Researcher: The target is a VRR-NUC domain-containing protein from Deinococcus: MDLTEAETEAQISDILIRHGWYPVKTDAALVIRGRGRVPRSHIPQGFPDMTYLLALSGTPLCLAALVETKTVTGKLSDAQTAKHAELRDLYGIRTHVLREPAQALALVGEGRRVVGLLRDRQQGRGP

The starting minibinder is: MRFDEDGIVFAVEYIRSDGRRVTALLTFHDGELSALAFGAENEEEYEEVKREARREVREFFERVER

Modeller: Every structure and effect here is a computed prediction, with no experimental confirmation.

Researcher: What does V9I/F10I/L25V do, in the binder's first and second strands?

Modeller: It is predicted to be very harmful. Originally, V9 pairs backbones with target A64 and touches I93, F10 meets target L56 and L63, and L25 meets target L66. The variant has no reliable placement, so no mutation can be singled out.

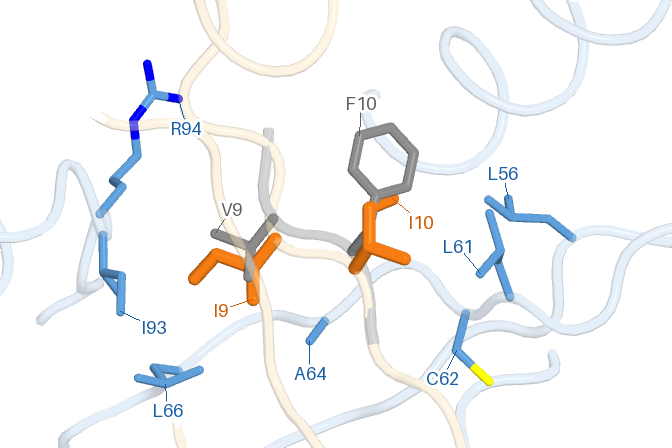
V9I/F10I near target L56, A64 and I93, with old side chains gray, new ones orange and target residues blue. Here and below, any dashes link polar atoms that lie close in one sampled model; a bond that most other predictions lack is treated as absent in the text.

Researcher: And T27F/E41G/E56V, in the second strand, a loop and the helix?

Modeller: Also very harmful, by prediction. T27 lies against target G92, E41 grazes target H42, and E56 rests on target P60. Phenylalanine might crowd the target's backbone, but the new complex is too uncertain to tell.

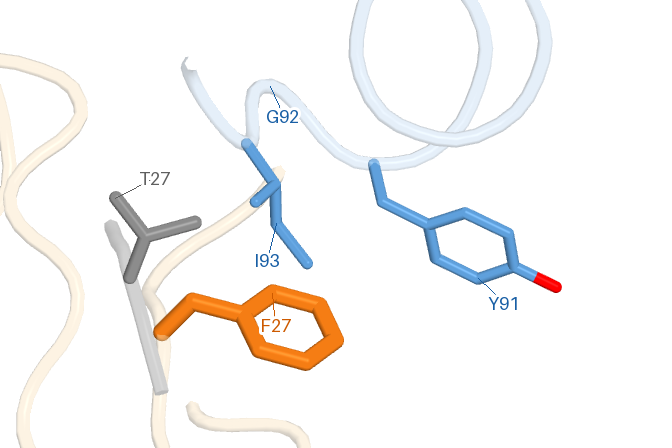
T27F beside target Y91, G92 and I93.

Researcher: What about V9A alone?

Modeller: That is predicted to be harmful. Alanine keeps the backbone hydrogen bond with target A64 but loses valine's packing against A64 and I93. Strand pairing apparently needs a side chain filling the space beside it.

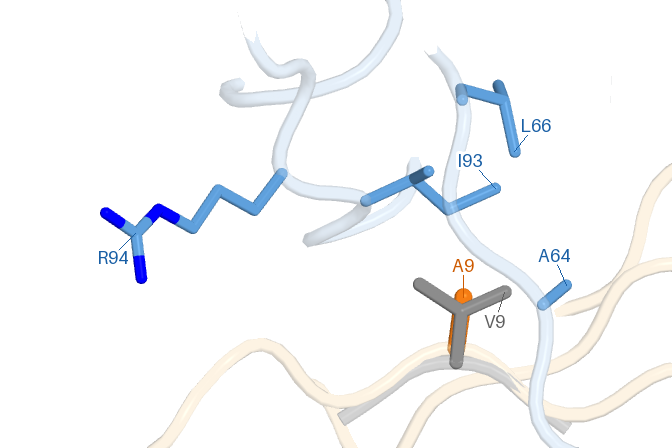
V9A near target A64, L66 and I93.

Researcher: How does V9G/E13Y/L36N fare, in the first and third strands?

Modeller: It is predicted to be severely harmful, with no dependable binding arrangement. V9 and L36 both touch target I93, L36 also meets Y91, and E13 meets target L53. Glycine and polar asparagine plausibly strip hydrophobic contact, though the effects cannot be separated.

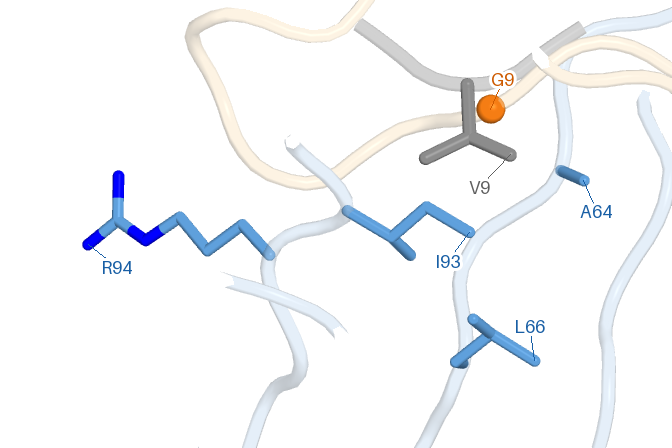
V9G near target A64, L66 and I93.

Researcher: What about S34N in the third strand with F60M/F61W in the helix?

Modeller: The combination is predicted to be very harmful. N34 still touches target Y91. M60 keeps target T59 and L61 but loses Q122, W61 gives up F61's contact with target L118, and binder L36 leaves target I93. New contacts, including a hydrogen bond from binder T27 to the target's Y91 backbone, apparently fail to compensate.

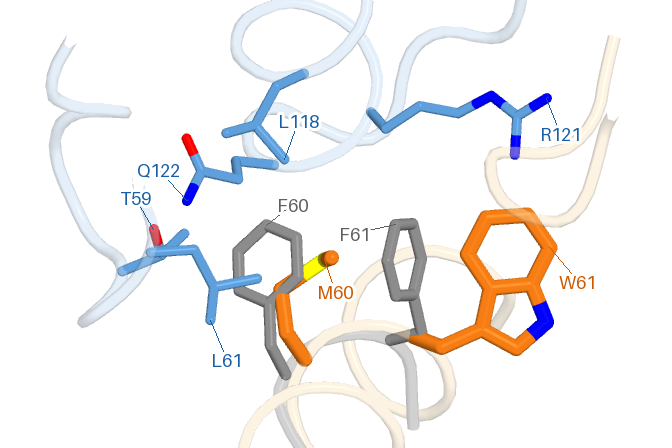
F60M/F61W near target T59, L61, L118 and Q122.

Researcher: And S34R by itself?

Modeller: S34R is predicted to be helpful and enters the working design. Arginine retains serine's contact with target Y91 and adds a hydrogen bond to the target's L90 backbone. Its long side chain suits reaching exposed carbonyls at a helix end, which may explain the gain. Binder T27 also bonds to the Y91 backbone.

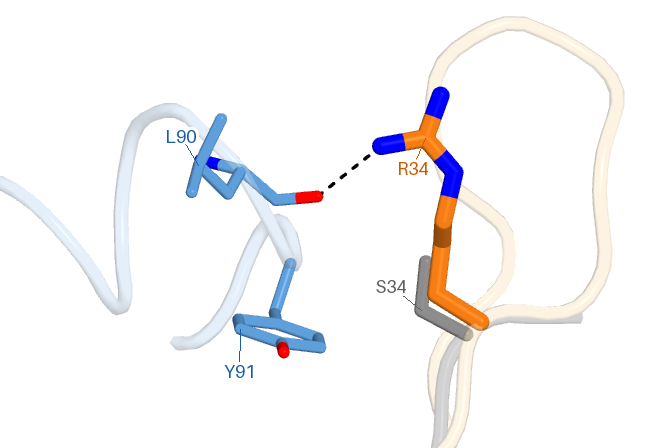
S34R beside target L90 and Y91.

Researcher: On that design, what does I8Q/L36I/N42S do, in two loops and the third strand?

Modeller: The prediction is very harmful. Position 8 shifts from target V114 to L63, I36 adds target F47 and I93 to Y91, and position 42 stays free. Meanwhile binder L25 loses target I93, and binder F61 loses target L118. Extra contacts at one position need not improve the whole.

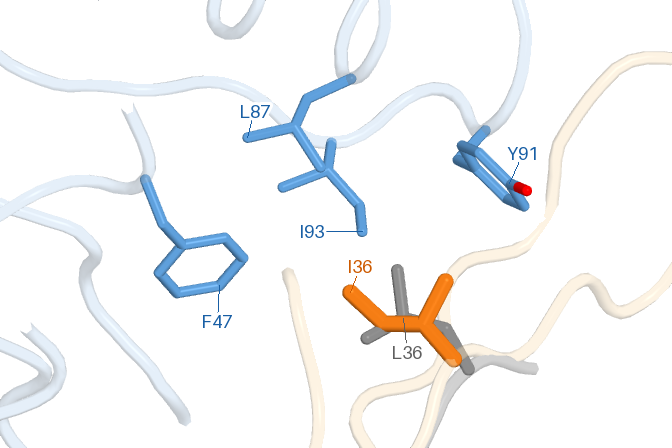
L36I among target F47, L87, Y91 and I93.

Researcher: What does V9A do with R34 present?

Modeller: Here it is predicted to be very harmful. Again the backbone bond to target A64 survives while packing against A64 and I93 disappears. The contacts don't explain the larger penalty.

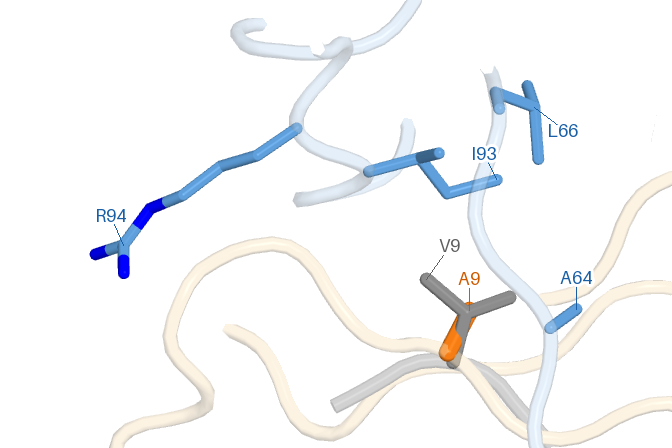
V9A near target A64, L66 and I93.

Researcher: How about A11Q/T27I/G39N, in the first two strands and a loop?

Modeller: That set is predicted to be strongly harmful, leaving the binder's placement uncertain. A11 pairs backbones with target C62, T27 bonds to target Y91 and touches I93, and G39 brushes target H42. Isoleucine lacks threonine's hydroxyl, and the other replacements add bulk; any could contribute.

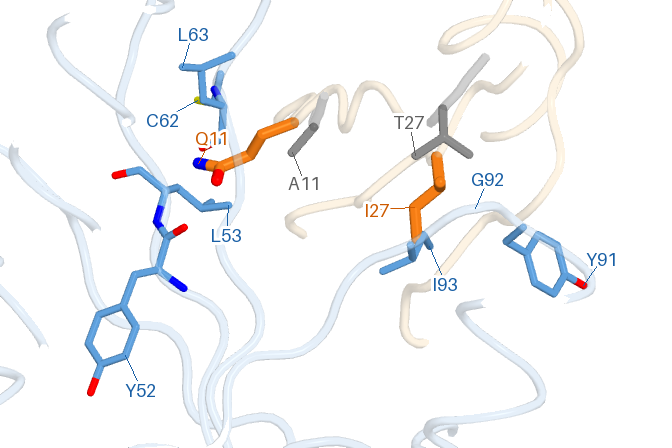
A11Q/T27I laid onto the earlier design's pose, near target L53, C62, Y91 and I93.

Researcher: And E56G, in the helix?

Modeller: It is predicted to be harmful. Glycine loses glutamate's contact with target P60, while binder F10 and F61 release target L63 and L118, respectively. Glycine also tends to loosen helices, which could spread the effect.

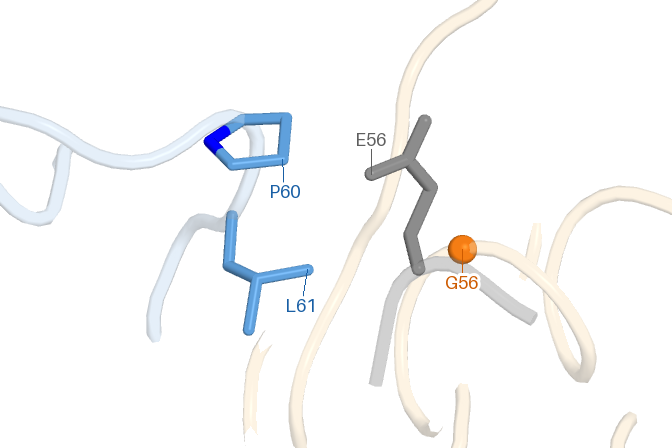
E56G beside target P60 and L61.

Researcher: What about F38I, in the third strand?

Modeller: This single mutation is predicted to be very harmful. F38 sits among target T26, I43 and F47, and with isoleucine no convincing complex emerges. Hydrophobicity alone seems insufficient; the ring's reach and flat shape probably matter.

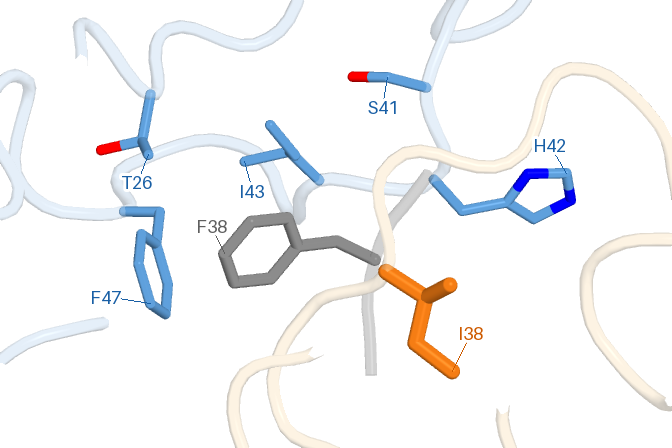
F38I near target T26, I43 and F47.

Researcher: And F3Q/V12W/H29I, in the opening loop and first two strands?

Modeller: Together they are predicted to be very harmful. Q3 abandons phenylalanine's contacts with target L117 and L118. I29 loses histidine's hydrogen bond to the target's D89 backbone and most of its packing around Y91 and G92. W12 meets target P60 and L61 more fully than valine, but the losses probably outweigh that.

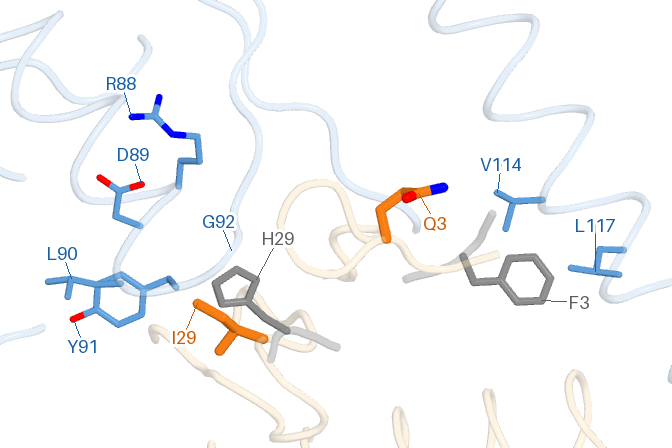
H29I/F3Q near target D89, Y91, G92, V114 and L117.

Researcher: How does A35V/N42M/F61L do, in the third strand, a loop and the helix?

Modeller: It is predicted to be helpful, and all three join the working design. Position 35 still only grazes target Y91, position 42 stays free, and binder L61 loses phenylalanine's contact with target L118. Binder F10 trades target L63 for target L61, and binder I8 leaves target V114. These contacts don't explain the gain.

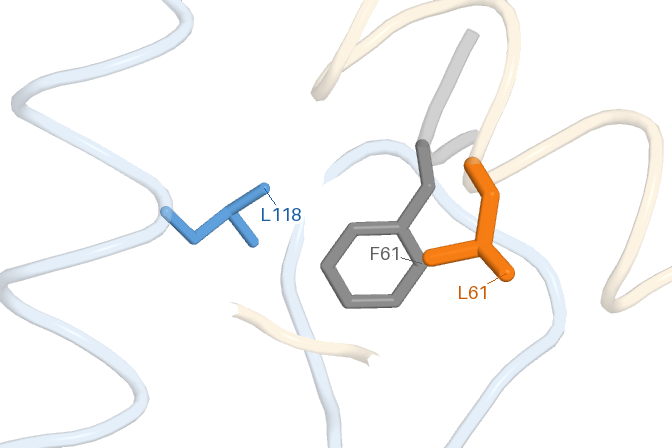
F61L near target L118.

Researcher: What about F10Y, in the first strand?

Modeller: It is predicted to be harmless, with essentially no change, and is not kept. Tyrosine's similar ring meets target L56 and L61 just as phenylalanine does. Binder M1 gains target V114 without evident benefit.

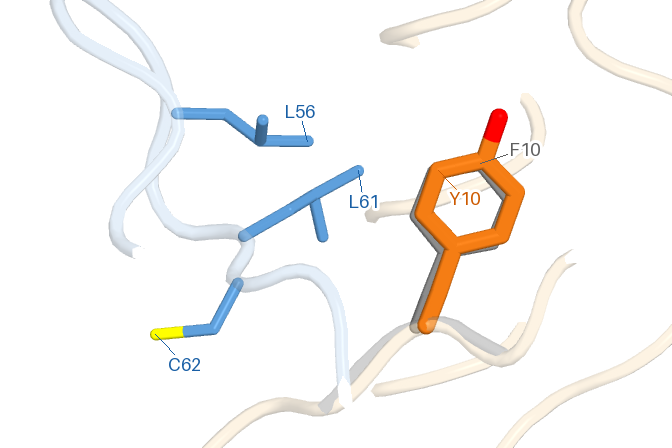
F10Y beside target L56, L61 and C62.

Researcher: And E5D/F10Y/E13L, in the opening loop and first strand?

Modeller: This combination is predicted to be helpful and is carried forward. Position 5 has no stable target contact either way, and Y10 retains target L56 and L61. Position 13 still meets target L53, now with leucine instead of charged glutamate. That hydrophobic match is a plausible cause, since F10Y alone is neutral, but it is not isolated.

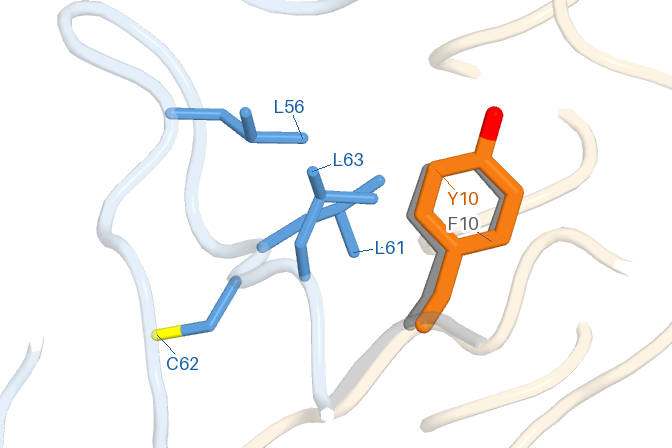
F10Y near target L56, L61, C62 and L63.

Researcher: What does I8L do, in the opening loop?

Modeller: The prediction is harmless but no better, so I8 stays. Isoleucine only skims target L63, whereas leucine settles against L63 and E110. Perhaps offsetting that, binder Y10 loses target L61 and binder A40 loses its hydrogen bond to target H42.

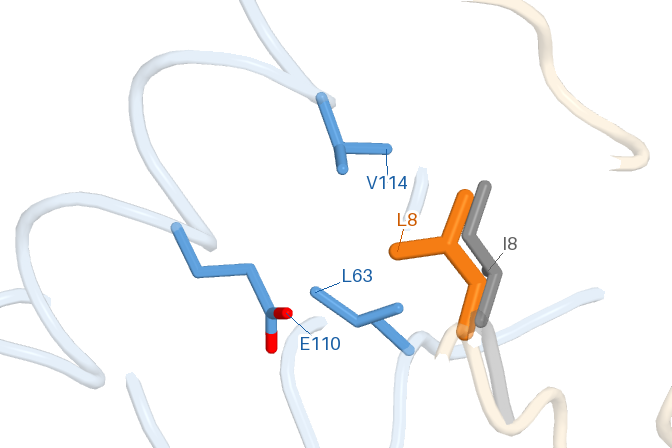
I8L near target L63, E110 and V114.

Researcher: And G7H, in the same loop?

Modeller: It is predicted to be very harmful. Glycine has no lasting target contact, and histidine merely brushes target G92 and R94. Binder M1 loses target L117, and binder F38 loses target T26. The loop may need a backbone shape that glycine adopts more easily.

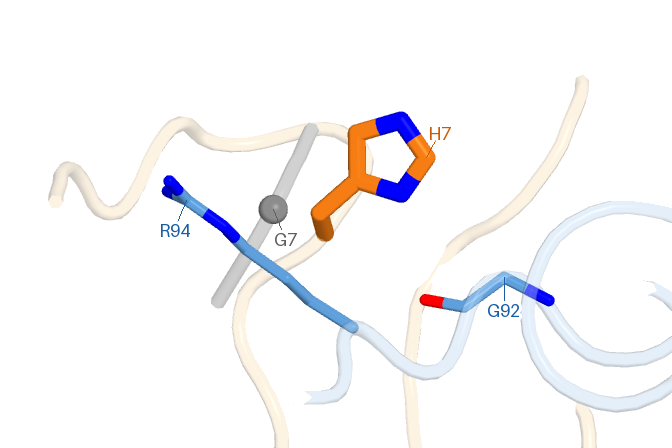
G7H beside target G92 and R94.

Researcher: Which design comes out best?

Modeller: The one carrying E5D/F10Y/E13L/S34R/A35V/N42M/F61L, predicted to be far better than the start, with a confidently modelled interface: MRFDDDGIVYAVLYIRSDGRRVTALLTFHDGELRVLAFGAEMEEEYEEVKREARREVREFLERVER

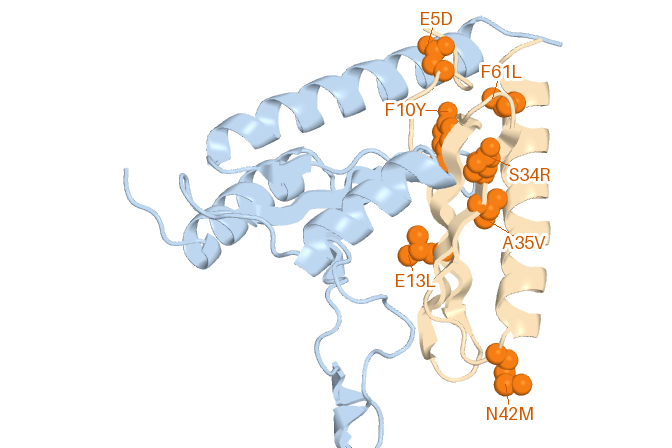
The final complex, with the target pale blue, the binder pale orange and side chains differing from the start as orange spheres.

Researcher: What does this target want from a binder?

Modeller: The predictions favor a strand pairing through binder positions 9 and 11 with target A64 and C62, surrounded by hydrophobic packing. The clearest preferences are valine over alanine at 9 and phenylalanine over isoleucine at 38, against target T26 and F47. Either phenylalanine or tyrosine suits position 10. With less direct evidence, leucines fit at 13 against target L53 and at 25 and 36 against target I93, while binder M1, F3 and F60 cover the target helix bearing V114, L117 and L118.

They also favor hydrogen bonding to the target's backbone at D89, L90 and Y91, through binder H29, R34 and T27, with only arginine's benefit isolated. Binder E65 keeps a salt bridge to target R121.

The predictions argue against shrinking V9, removing the ring at 38, putting glycine at helix position 56, or replacing G7 with histidine.